Interviewer: The target is an F5/8 type C domain-containing protein from Bacteroidota.

Target sequence: MKTSDTISATFFKKPNKYTIDIKSKYNPQYHAGGTNGLLDGIFGTTNWCKGDWQGYHSQDFEAVVDLQEIKSISEIHSNYLQDQRSWILMPTKVEYYTSVDNVNITSLGISSNDVNPKQEENSIKDFRCISTPINARYVKIKAYNFGKLPEWHTGFGGDAFIFIDEITIK

Starting minibinder: GYEEKKRAVEILEEKLGAVSEAVAKDDDDKLDELWVDFDIHMLIVGHKLKKGTVTIADLKEAVRLLQNVEDRIAQ

All structures and binding outcomes here are predictions from modelled interfaces, not measurements.

What does the binder replacement L43A do?

Designer: L43, on the binder's second helix, rests against the target's W87 and F161. The mutant ranks far lower than the starting design, which remains our reference. It has no reliable placement on the target, perhaps because alanine is too short to reach those aromatic rings.

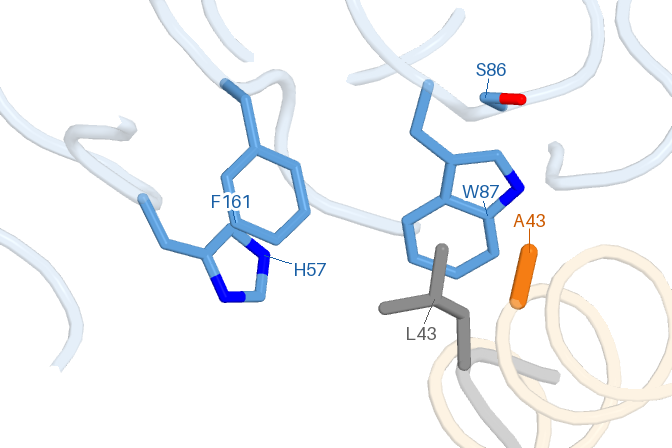
L43A is overlaid on the reference pose near target S86, W87 and F161, with the old side chain gray, the new one orange and target residues blue. The close-ups each come from a single predicted structure, whose polar contacts are dashed; the discussion ignores those that don't recur across predictions.

Interviewer: What about H47L, a turn further along?

Designer: H47 hydrogen-bonds to the backbone of target F156 and lies against G157 and G158. With leucine, computed binding goes down sharply, and no convincing complex emerges. The exposed backbone of this target loop may suit a flat, polar ring better than a branched hydrocarbon.

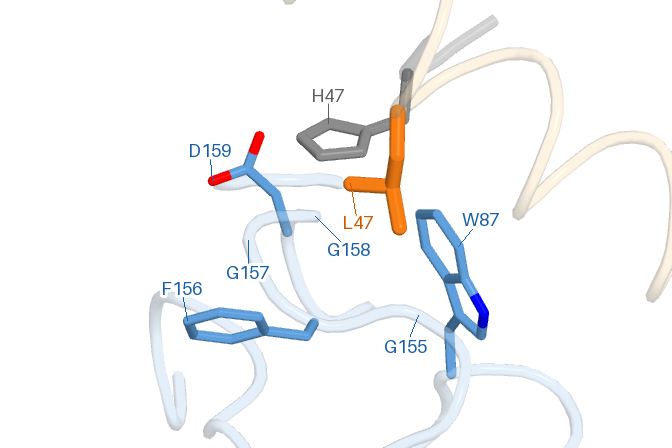
H47L is shown on the reference pose beside target F156, G157 and G158.

Interviewer: How does D39T fare?

Designer: D39, also on the second helix, hydrogen-bonds to target Y30 and touches W48. This mutant comes out ahead in the prediction and becomes the reference. Threonine keeps the W48 contact but gives up the hydrogen bond, while binder L16 and V23 loosen from target Q29 and C49, respectively. Those losses don't explain a gain, though an uncharged side chain may sit more comfortably beside tryptophan.

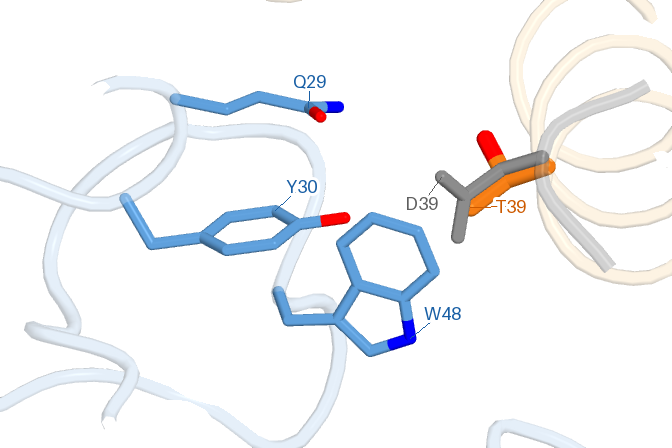
D39T appears with target Q29, Y30 and W48.

Interviewer: With T39 in place, what happens when I44F and H47D come together?

Designer: Binder I44 only grazes target W87, while H47 lies along G157 and G158. The modelled interface deteriorates badly, leaving the binder's position uncertain. Aspartate may suit the glycine loop poorly, or phenylalanine may crowd W87, but the two effects can't be separated.

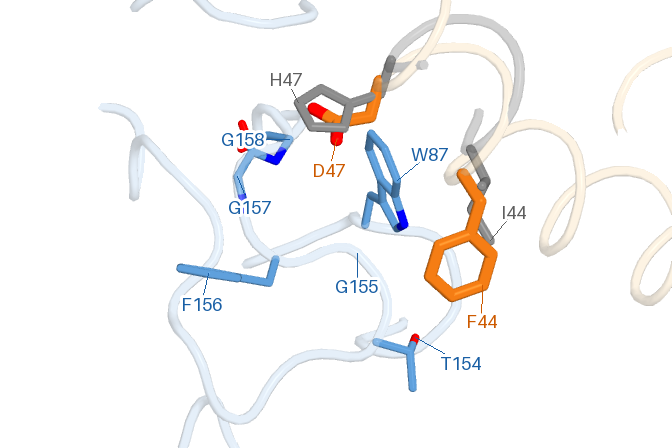
I44F and H47D are superimposed on the reference pose near target W87, G157 and G158.

Interviewer: And L16V paired with L43V?

Designer: L16, on the binder's first helix, now just brushes target Q29, and L43 still meets W87 and F161. The pair falls far behind in the prediction, without a dependable bound arrangement. Valine's shorter reach at 43 is a plausible cause, although L16V may contribute.

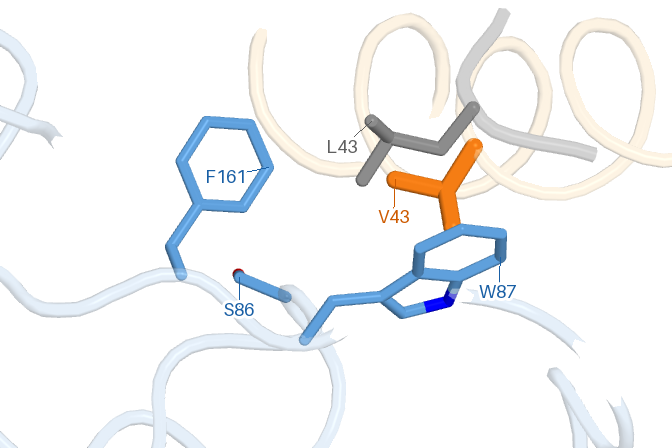
L43V is laid onto the reference pose beside target S86, W87 and F161.

Interviewer: What does D26S change?

Designer: D26 sits in the loop between the binder's first two helices and has a backbone hydrogen bond with target K50. Serine is predicted to diminish binding greatly, and its contacts can't be assigned. A backbone bond alone doesn't explain that. Aspartate might steady the loop or offer a helpful negative charge near the lysine.

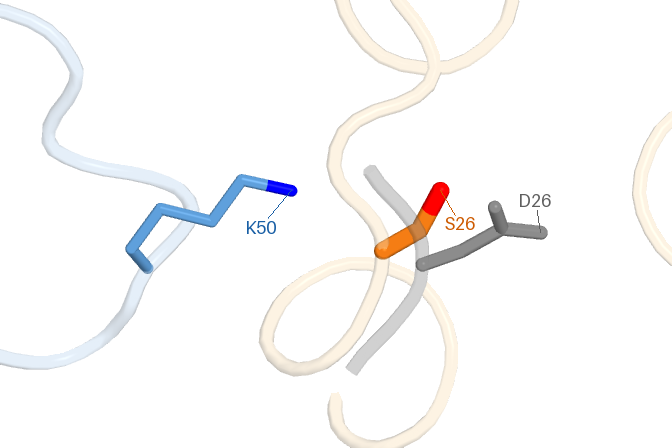
D26S is drawn on the reference pose with target K50.

Interviewer: How about I40E, back on the second helix?

Designer: I40 leans against target R85 and S86. The mutant ranks far below the reference and has no settled position. Glutamate could in principle pair with arginine, but this spot seems to need nonpolar contact, possibly with the hydrocarbon stretch of R85.

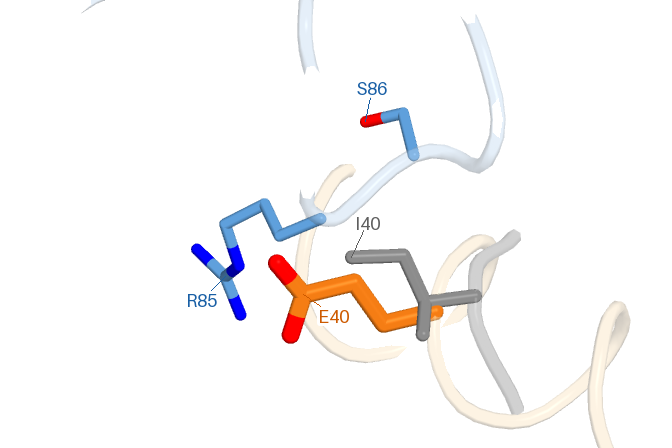
I40E is overlaid on the reference pose next to target R85 and S86.

Interviewer: What comes of V36T?

Designer: V36, on the same helix, sits against target W48. Computed binding drops steeply, and the placement becomes unreliable. Threonine has nearly valine's shape, with a hydroxyl in place of a methyl, so polarity is the likely problem. Burying a hydroxyl without a partner is generally costly.

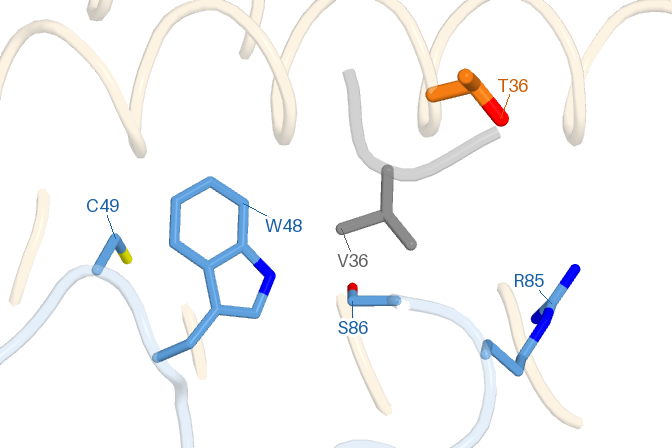
V36T is shown among target W48, C49, R85 and S86.

Interviewer: And V36N at the same position?

Designer: This replaces the same valine against target W48, and it also comes out far behind in the prediction. No trustworthy complex is available to inspect, but the two polar replacements together suggest that this part of the ring needs a hydrophobic neighbour.

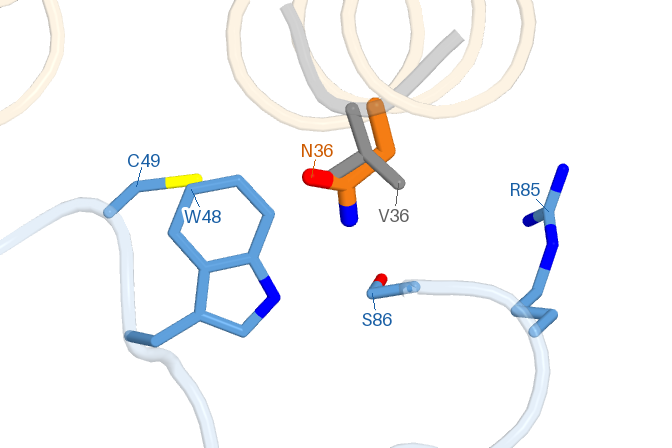
V36N is placed on the reference pose near target W48 and C49.

Interviewer: Where does L43I rank?

Designer: The reference has leucine against target W87 and F161, and its isomer ranks much lower. The binder finds no well-defined placement. Since size and hydrophobicity hardly change, shape probably matters: isoleucine branches right next to the backbone, leucine one carbon further out.

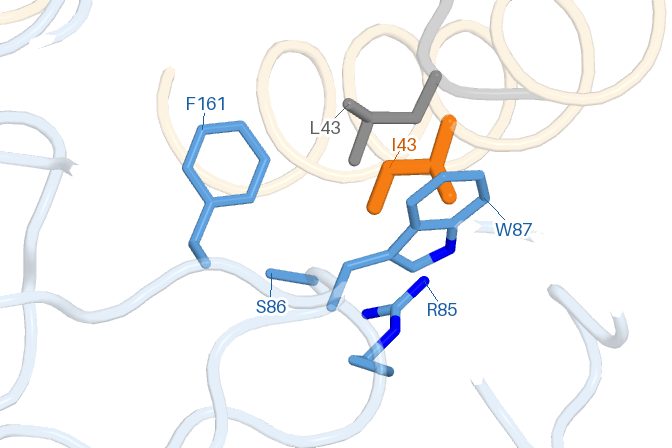
L43I is superimposed on the reference pose by target S86, W87 and F161.

Interviewer: What about L43S?

Designer: Starting from that same leucine contact with target W87 and F161, the modelled interface deteriorates severely. The bound arrangement is unclear. Like alanine, serine is probably too small to span the gap to the rings.

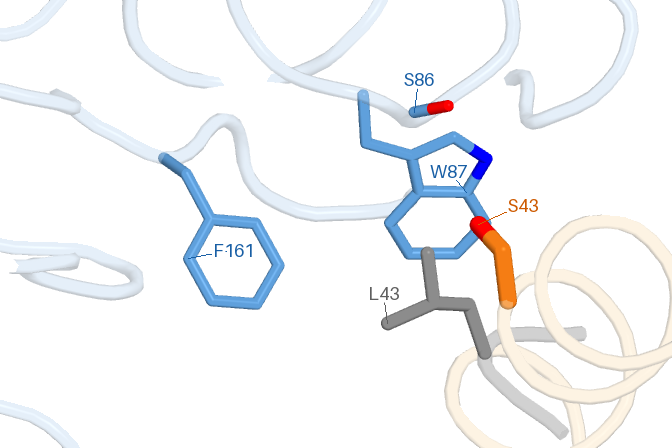
L43S is drawn on the reference pose alongside target S86, W87 and F161.

Interviewer: How does W35L turn out?

Designer: W35, on the binder's second helix, presses against target W48 and C49. Leucine is predicted to boost binding greatly, so it joins T39 in the reference. L35 touches C49 but not W48, and binder E21 gains a hydrogen bond to target H31. A smaller hydrophobic side chain may let the binder settle differently, bringing the first helix into better contact.

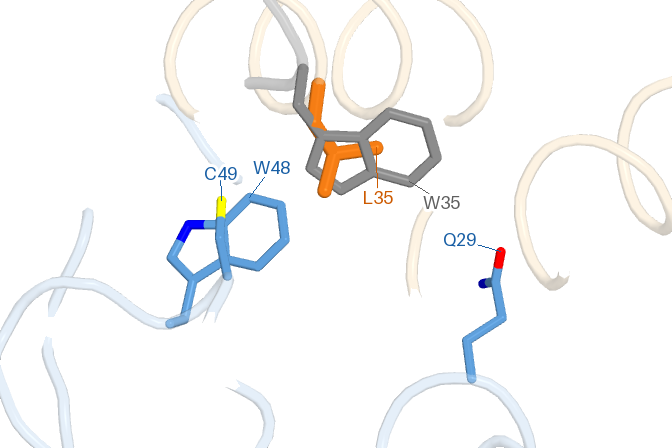
W35L appears with target Q29, W48 and C49.

Interviewer: What does L43I do in this new background?

Designer: L43 still contacts target W87 and F161, and the mutant again ranks far lower. This time isoleucine has a defined position and touches both rings, so the contacts alone don't account for the drop. Its branching may fit the site or the helix less well.

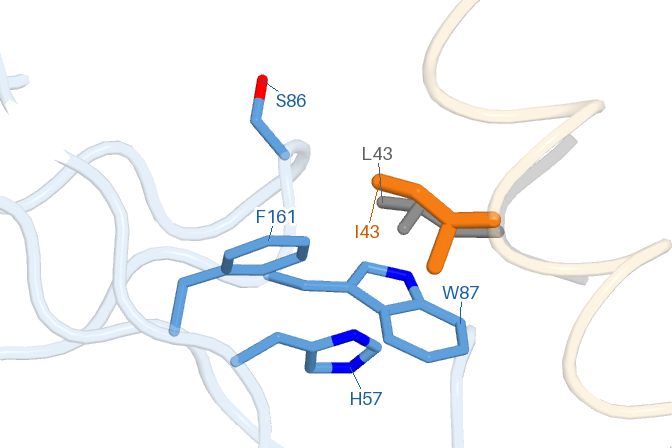
L43I is shown with target H57, S86, W87 and F161.

Interviewer: And G17V together with L43N?

Designer: G17, on the first helix, has no consistent contact with the target, while L43 has its usual partners, W87 and F161. Computed binding goes up, and both replacements enter the reference. V17 nestles against target P28 and Q29. N43 keeps W87, loses F161 and hydrogen-bonds to the backbone of target S86. Elsewhere, binder L35 reaches W48 and binder T39 hydrogen-bonds to Q29, while binder V23 loses its backbone bond with target K50. From this mutant alone, either replacement could be responsible.

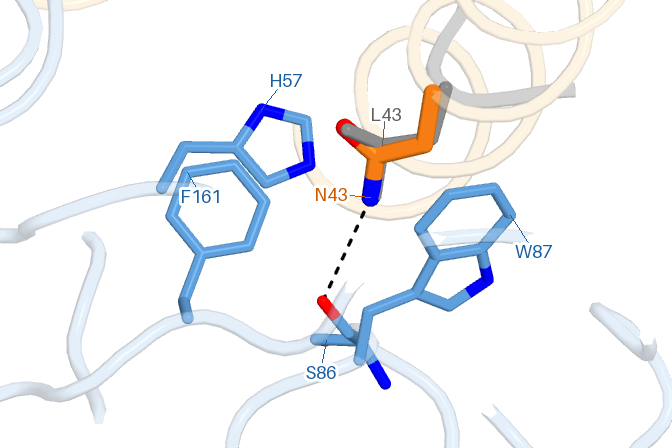
L43N is pictured among target H57, S86, W87 and F161.

Interviewer: What happens with N43L, keeping V17?

Designer: This removes the amide that bonds to target S86 and touches W87. The prediction is about level, so N43 stays. Leucine recovers contact with F161 alongside W87, apparently an even trade for the hydrogen bond. That points to G17V as the source of the pair's gain. Leucine and asparagine have similar reach and branch at the same carbon, which may be why both fit here.

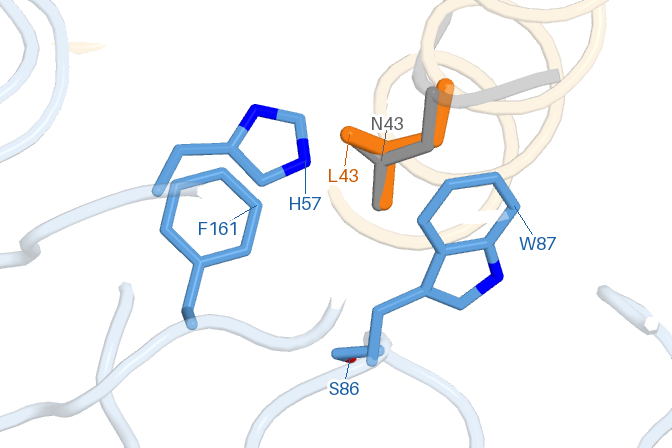
N43L appears beside target H57, S86, W87 and F161.

Interviewer: How does L35D compare?

Designer: L35 now lies against both W48 and C49 of the target. Aspartate comes out far behind in the prediction, with no credible docked arrangement, so leucine stays. The replacement probably sacrifices hydrophobic contact while forcing a charge against a nonpolar patch.

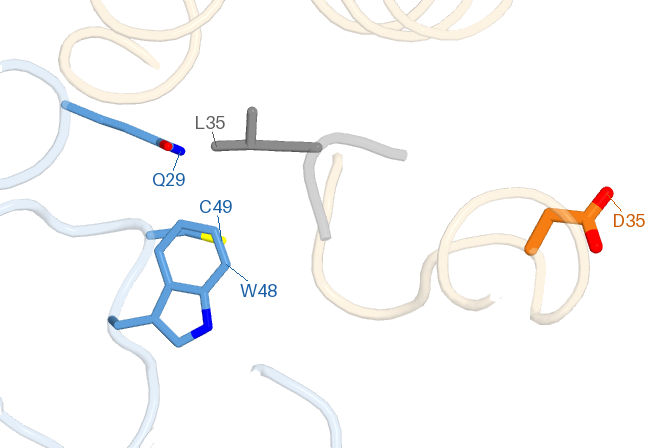
L35D is overlaid on the reference pose near target Q29, W48 and C49.

Interviewer: Which design ranks highest overall?

Designer: The one carrying G17V, W35L, D39T and L43N. It ranks far above the start, and its interface is predicted with confidence.

Its sequence is: GYEEKKRAVEILEEKLVAVSEAVAKDDDDKLDELLVDFTIHMNIVGHKLKKGTVTIADLKEAVRLLQNVEDRIAQ

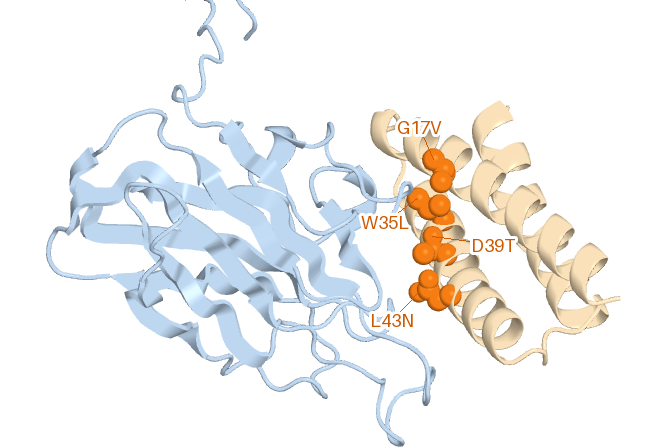
The whole final complex shows the target in pale blue and the binder in pale orange, with side chains that differ from the start as orange spheres.

Interviewer: So what does this target want from a binder?

Designer: The predictions favor a helix that covers target W48 and C49 with modest, uncharged side chains: leucine at binder position 35, valine at 36 and threonine at 39. Further along, they favor isoleucine at 40 against target R85 and S86, leucine or asparagine at 43 against W87, and histidine at 47 along the glycine loop. On the first helix, valine at 17 adds contact with target P28 and Q29.

Polar contacts surround this core in the model, though no mutant tests the following ones directly. Binder S20 and E21 hydrogen-bond to target Q29 and H31, and binder D32, D37 and K50 form salt bridges with target K50, R85 and D159, respectively.

The predictions also favor keeping aspartate at binder position 26. They argue against tryptophan or aspartate at 35, polar side chains at 36, glutamate at 40, leucine at 47, and side chains at 43 that are very short or branch next to the backbone.